Designing a minibinder against a FlgD Ig-like domain protein

The target is a FlgD Ig-like domain-containing protein from a Chloroflexota bacterium, and the sequence here may be just one domain of it. The binding site spans several beta strands and neighbouring loops.

Target sequence: MMRGVLLAAALAASACAAPPDFGRGAGPTGTFVIPTQLPNGRVELTIQPHYALGSTVTIPVAISTTRGTITGPLAARVLASGVNEGTSPAEVLVRSLVATSVTAAAGQRRMTSVSWDGLDEQGRLVPADAYSLVLEFQLDGAGAETQGRAGVTLQLNAP

The starting binder has 71 residues, with four strands followed by a helix.

Starting sequence: SNEVKVYQFDGKDNPEYILVIDIGKKGQTILEYKFEDGILKLIGKKDAKKDEKEEEKAIEAAKKAAEKAQQ

The two are predicted to dock like this:
Amino acid sequence: MMRGVLLAAALAASACAAPPDFGRGAGPTGTFVIPTQLPNGRVELTIQPHYALGSTVTIPVAISTTRGTITGPLAARVLASGVNEGTSPAEVLVRSLVATSVTAAAGQRRMTSVSWDGLDEQGRLVPADAYSLVLEFQLDGAGAETQGRAGVTLQLNAP
Amino acid sequence: SNEVKVYQFDGKDNPEYILVIDIGKKGQTILEYKFEDGILKLIGKKDAKKDEKEEEKAIEAAKKAAEKAQQ
Repeated sequence: MMRGVLLAAALAASACAAPPDFGRGAGPTGTFVIPTQLPNGRVELTIQPHYALGSTVTIPVAISTTRGTITGPLAARVLASGVNEGTSPAEVLVRSLVATSVTAAAGQRRMTSVSWDGLDEQGRLVPADAYSLVLEFQLDGAGAETQGRAGVTLQLNAP
Repeated sequence: SNEVKVYQFDGKDNPEYILVIDIGKKGQTILEYKFEDGILKLIGKKDAKKDEKEEEKAIEAAKKAAEKAQQ
């Protein structure tokens, strides 16, 4: 079964047949969840399809831990695509953000958020474009892995 | 946005593709996210009039790509 919004999906008519799933369904608020699996849990970012340039972008962050701990975000960065002579664009730092870290132990779900005012490191408003938000986490009890990442592209549109 | 539809197509260890269809009053925007370098990166954006055929086409393409990534 396709993991889409049942009311809009052509393949299935079953409402709420899927397990609780973050990022599923037509949200009445126009937000959706971007999940990232880590060795000992998951991180979920709640985002909008686009944001108005000049408004504060606030991204709720949920951490659910199955084993040991996940602590973060320890770092939050906004990146832009640069020109690349190869097949992949280069990442260019736009802004390092201050984030409030939380620790989720096994069986816990913890919430925090990251906010960006749309300004680069020089305090200038960025152009309307797509930007990657990248968050770093500290993992404990995840075997050999001590670091985790989660992130997503954000779209800023002219007002 | 009047409505946001989200379709997730898993790869081996993480979502391989996520499609977001943002339906407004006059049209729709189809967003494609692909798991790359530890994050979900936007790899496609298409603005169009509201069209179920374009939605179905995008869903089928993402499904096929995710199935390949599981192999």

All structures and binding effects here come from computation, with none measured in the lab. Each variant is built on and compared with the current lead, the best design so far, which at first is the starting sequence. Substitutions are always in the binder.

1. Problem: What does Val4→His do in the first strand? Solution: Predicted binding is far weaker. Val4 rests against the target's Gly30 and Pro49, and with histidine the model cannot place the binder reliably. A larger, more polar ring probably suits this spot less than a compact hydrocarbon does. The lead keeps valine.

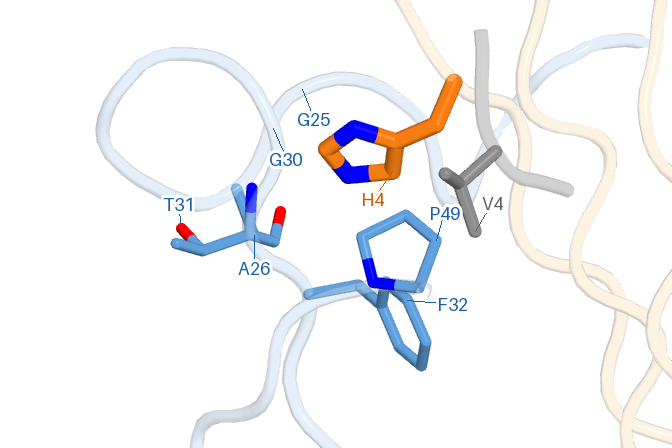
Val4→His near the target's Gly30, Phe32 and Pro49, with the old side chain in gray, the new one in orange and target residues in blue. Throughout, dashed lines are the polar contacts of just the one model drawn; a bond that most other predictions lack is treated as absent in the text.

2. Problem: How does Tyr7→Lys + Glu56→Lys fare? Solution: Computed binding hardly moves. In the first strand, Tyr7 only grazes the target's Ala8, while Lys7 lies against its Asp21 as the binder shifts. In the helix, Glu56 brushes the target's Ala10, and Lys56 finds no lasting partner. Both positions seem peripheral, and neither substitution is kept.

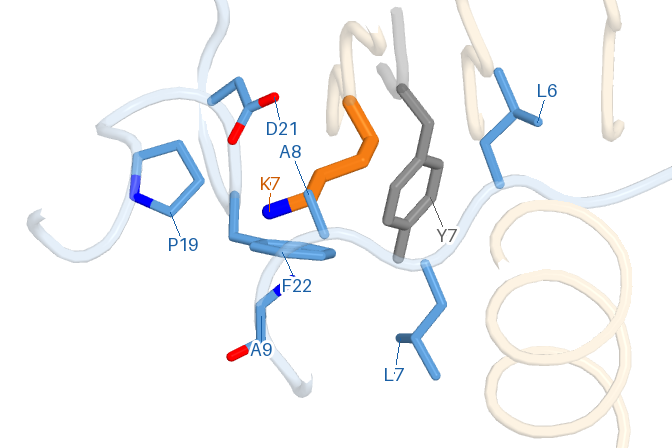
Tyr7→Lys with the target's Ala8, Asp21 and Phe22.

3. Problem: What comes of Val6→Ala, also in the first strand? Solution: It is predicted to be harmless. Val6 sits against the target's Phe32, which the shorter alanine only skims, along with Asp21 and Phe22. The binder repositions and its Val4 reaches Phe32, perhaps making up the loss. With no clear gain, the lead stands.

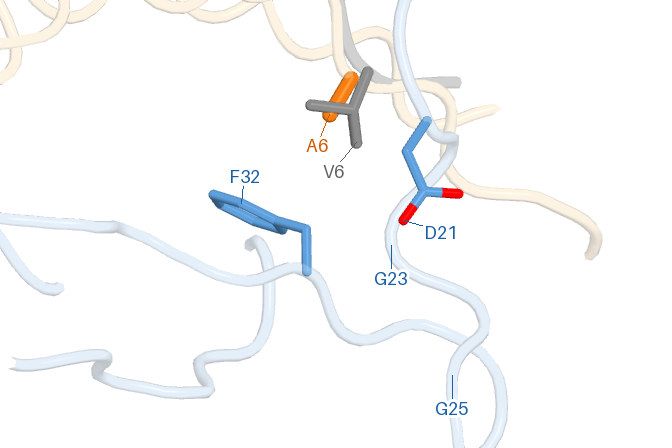
Val6→Ala beside the target's Asp21, Gly25 and Phe32.

4. Problem: What is the effect of Tyr33→Leu in the third strand? Solution: The modelled interaction gets much weaker. Tyr33 lies against the target's Phe32 and Val152, and the leucine variant has no dependable bound arrangement. Leucine is hydrophobic too, so the position probably needs something more, such as tyrosine's reach or flat aromatic face. Tyrosine stays.

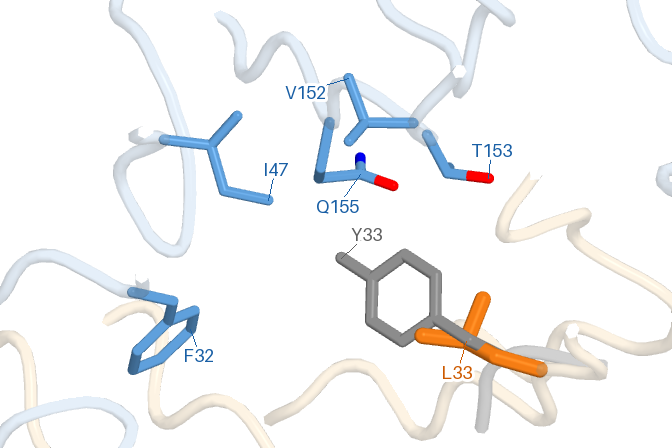
Tyr33→Leu among the target's Phe32, Ile47 and Val152.

5. Problem: How does the second strand respond to Val20→Asp? Solution: The variant is far less likely to bind, by the model. Val20 also touches the target's Phe32, and with aspartate no convincing complex emerges. Burying a charge beside that ring would cost water contacts, and aspartate is a poor strand former, so either effect could be responsible. The substitution is dropped.

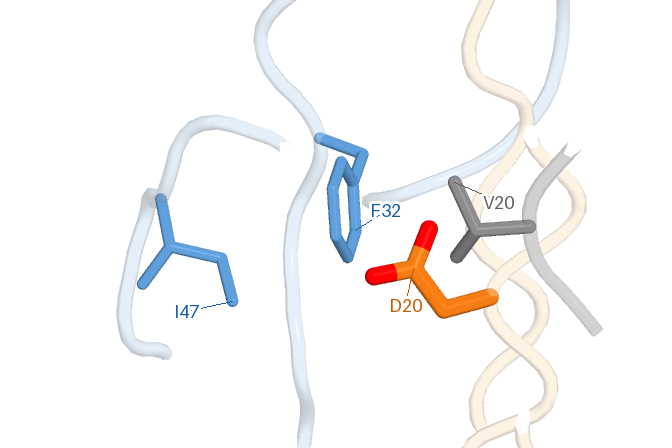
Val20→Asp, overlaid on the earlier design's pose, with the target's Phe32 and Ile47.

6. Problem: What happens with Tyr33→Arg + Lys41→Leu? Solution: Computed binding goes down sharply, and the binder's placement becomes uncertain. Arginine puts a charge where Tyr33 meets the target's Phe32 and Val152. In the fourth strand, leucine cannot form the salt bridge that Lys41 makes with the target's Glu91. Losing tyrosine may be enough, given variant 4, so the bridge's own worth is unknown. The lead is unchanged.

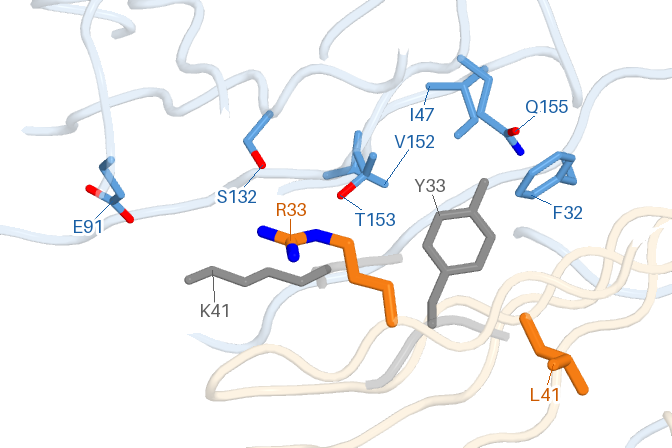
Tyr33→Arg + Lys41→Leu, overlaid on the earlier design's pose, with the target's Phe32, Glu91 and Val152.

7. Problem: What about Val4→Thr + Val20→Ile? Solution: The pair is predicted to be very harmful, leaving no trustworthy model of the complex. Threonine keeps valine's shape but brings a hydroxyl to the contact with the target's Gly30 and Pro49. Isoleucine adds a carbon next to its Phe32. Added polarity, crowding or both could explain the result, and both valines remain.

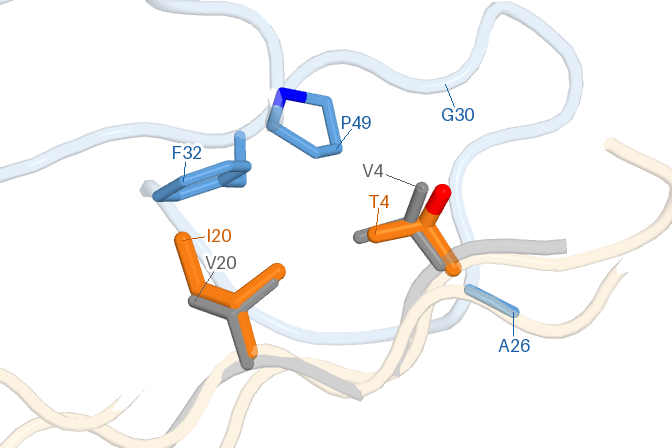
Val4→Thr + Val20→Ile, overlaid on the earlier design's pose, with the target's Gly30, Phe32 and Pro49.

8. Problem: Where does Gln8→Glu + Glu55→Leu leave the design? Solution: Predicted binding is about the same. Gln8, in the first strand, lightly touches the target's Asp21, Phe22 and Pro35, whereas Glu8 forms a salt bridge with its Arg24. Helix position 55 has no stable target contact either way. The binder moves and its Lys45 loses a hydrogen bond to the target's Gln155, which may offset the new bridge. The pair is set aside.

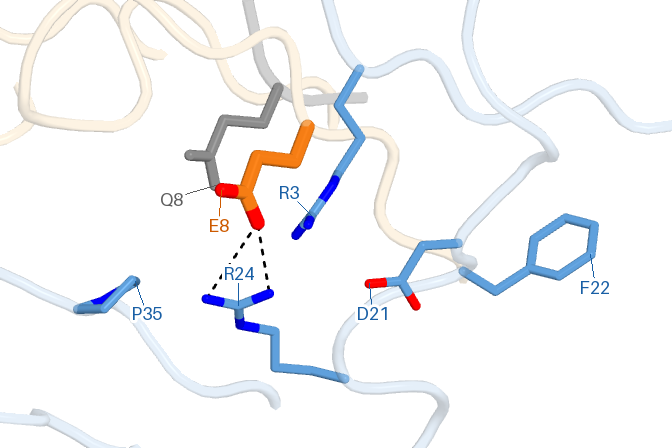
Gln8→Glu near the target's Asp21, Phe22, Arg24 and Pro35.

9. Problem: What follows from Lys5→Gly + Ile39→Glu? Solution: The modelled interaction gets far weaker, and no reliable docking is found. Lys5 merely brushes the target's Ala8, but a flexible glycine could loosen the first strand. Ile39, in the fourth strand, nestles against the target's Val134 and Gly151, a nonpolar contact that seems ill suited to glutamate. The two effects cannot be separated, and neither substitution is kept.

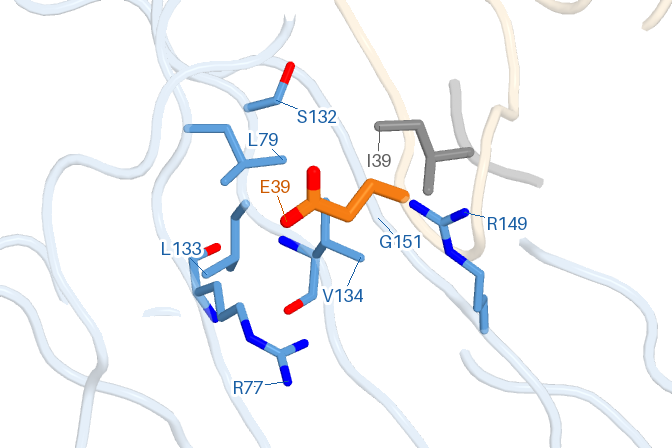
Ile39→Glu, overlaid on the earlier design's pose, with the target's Val134, Arg149 and Gly151.

10. Problem: What does Leu40→Phe do in the fourth strand? Solution: Predicted binding is much stronger. Both side chains contact the target's Ile34, and both backbones hydrogen bond with those of its Gly151 and Thr153, as neighbouring strands do in a sheet. The binder resettles, bringing its Val4 against the target's Phe32 and its Asn14 against Thr36. With the partners of position 40 unchanged, a plausible explanation is that the larger ring fills the space beside Ile34 better. This variant becomes the current lead.

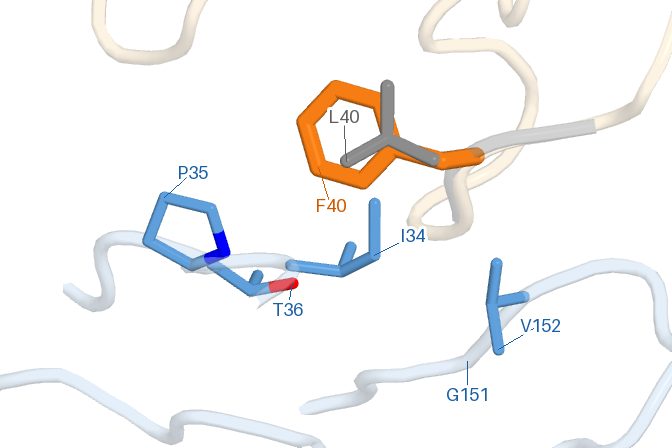
Leu40→Phe with the target's Ile34, Gly151 and Val152.

11. Problem: How does Gly38→Asn + Ile39→Val compare? Solution: Computed binding stays roughly level. Gly38, in the loop before the fourth strand, has only glancing contacts, while Asn38 leans on the target's Arg149 and makes a backbone hydrogen bond with Gly151. Val39 keeps the target's Val134 and Gly151 but gives up isoleucine's contact with Arg149. As the binder shifts, its Phe35 replaces its Asn14 against the target's Thr36, and its Asp37 loses a backbone hydrogen bond to Arg149. These trades appear to cancel, and the lead holds.

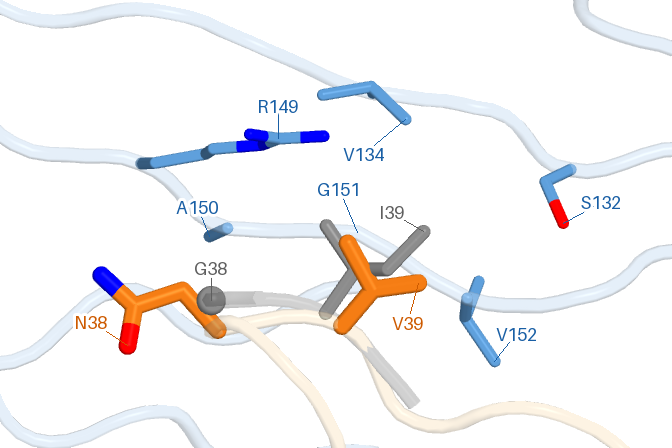
Gly38→Asn + Ile39→Val beside the target's Val134, Arg149 and Gly151.

12. Problem: What is the result of Gln8→Tyr + Gly38→Asn? Solution: The variant is about as likely to bind as the current lead, by the model. Gln8 just reaches the target's Pro35, while Tyr8 rests on it and hydrogen bonds to the backbone of Val33. Asn38 again meets the target's Arg149, and in the shifted complex the binder's Asp37 again loses its hydrogen bond there. That loss may mask a gain, but the pair is not adopted.

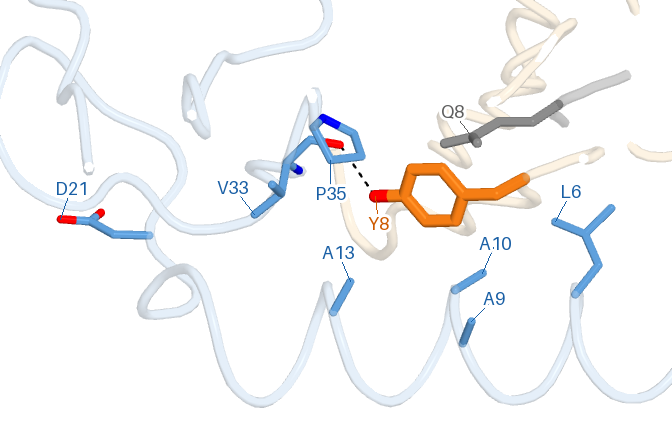
Gln8→Tyr near the target's Asp21, Val33 and Pro35.

13. Problem: What does Leu19→Ile + Ile39→Val bring? Solution: The modelled interaction is essentially unchanged. Second-strand position 19 makes no persistent target contact with either residue. Val39 retains the target's Val134 and Gly151 and exchanges Arg149 for Val152. The binder adjusts, with its Phe35 touching the target's Thr36 and its Gly38 bonding to the backbone of Gly151. Position 39 appears to accept either branched hydrophobic residue, and the lead stays as it is.

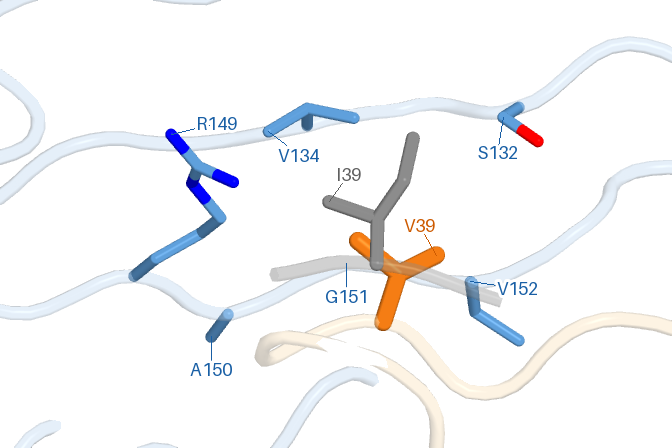
Ile39→Val with the target's Val134, Arg149, Gly151 and Val152.

14. Problem: How does the first strand take Val6→Ala + Asp10→Pro? Solution: Computed binding goes up. Val6 contacts the target's Gly25 and Phe32, whereas Ala6 only skims Phe22 and Phe32. The binder moves so that its Val4 meets the target's Thr31. Position 10 has no sustained target contact before or after, so the contacts offer little explanation. Proline may stiffen the backbone, but although Val6→Ala alone was neutral in an earlier lead, neither substitution is isolated here. Both enter the current lead.

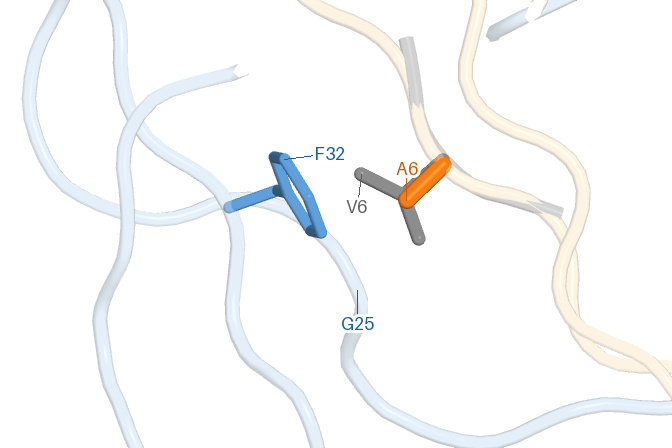
Val6→Ala, with the old binder overlaid on the new pose, beside the target's Gly25 and Phe32.

15. Problem: What happens with Asp13→Ser + Phe40→Val? Solution: Predicted binding is weaker. Loop position 13 grazes the target's Gln37 either way. Val40 keeps the backbone bonds and the contact with the target's Ile34, and adds Val152. After a shift, the binder's Ala6, Pro15 and Phe35 meet the target's Phe32, Pro35 and Thr36 respectively, while its Val4 leaves Thr31. The new contacts do not rescue the variant. A preference for bulk at position 40 would fit both this and variant 10, though serine may contribute. The lead keeps Asp13 and Phe40.

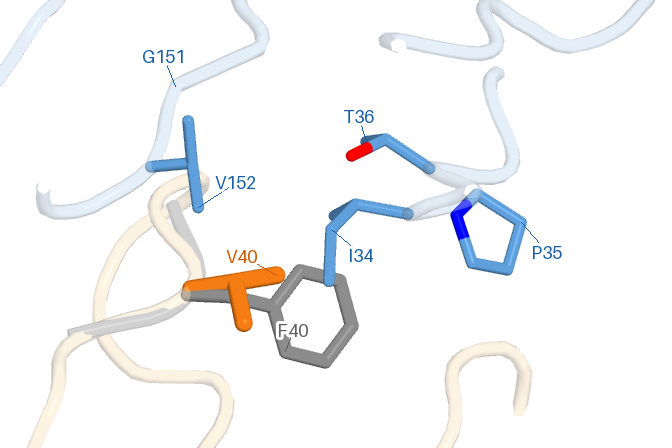
Phe40→Val with the target's Ile34, Gly151 and Val152.

16. Problem: What comes of Gln8→Tyr + Lys49→Pro? Solution: The pair is predicted to be helpful. Gln8 now lies against the target's Phe22, while Tyr8 again rests on Pro35 and hydrogen bonds to the backbone of Val33. Binder position 49 has no regular target contact with either residue, though proline could steady its loop. The binder shifts, its Ala6 settling against the target's Phe32 and its Val4 leaving Thr31. Tyr8 brought no net gain in variant 12, so the credit belongs to the pair, and both are carried forward.

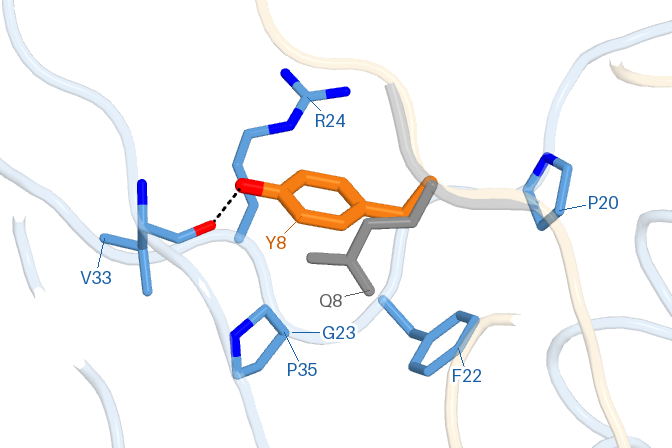
Gln8→Tyr, with the old binder overlaid on the new pose, near the target's Phe22, Val33 and Pro35.

Variant 16 is the best design overall, carrying Val6→Ala + Gln8→Tyr + Asp10→Pro + Leu40→Phe + Lys49→Pro. Its predicted binding is far stronger than that of the starting design, and the model is confident about its interface.

Final sequence: SNEVKAYYFPGKDNPEYILVIDIGKKGQTILEYKFEDGIFKLIGKKDAPKDEKEEEKAIEAAKKAAEKAQQ

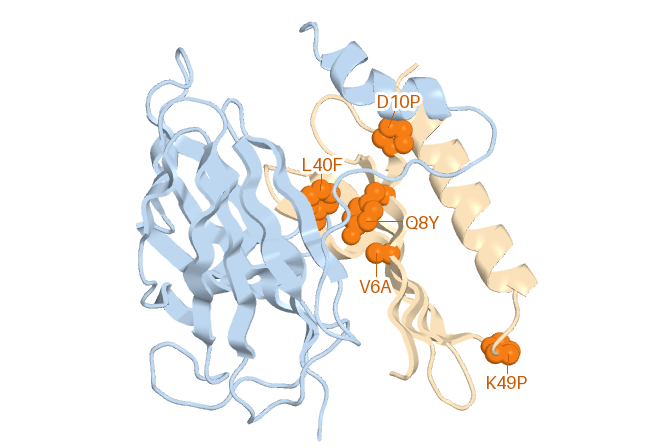
The whole final complex, with the target in pale blue, the binder in pale orange and side chains that differ from the start as orange spheres.

For this target, the predictions favor a binder whose fourth strand pairs with the backbone of the target's Gly151 and Thr153. That strand does best with a large aromatic residue at position 40, against the target's Ile34, and isoleucine or valine at 39, against Val134. Its Lys41 keeps a salt bridge with the target's Glu91, though that bridge is never tested alone.

The predictions also favor a close hydrophobic fit around the target's Phe32, with valines at binder positions 4 and 20, tyrosine at 33 and room for alanine at 6. Tyrosine at 8, reaching the target's Val33 and Pro35, and prolines at 10 and 49 each appear in a favored pair, without proof of individual benefit. The changes to avoid, by the model, are polar or charged residues at binder positions 4, 20 and 39, replacing Tyr33, and shrinking Phe40.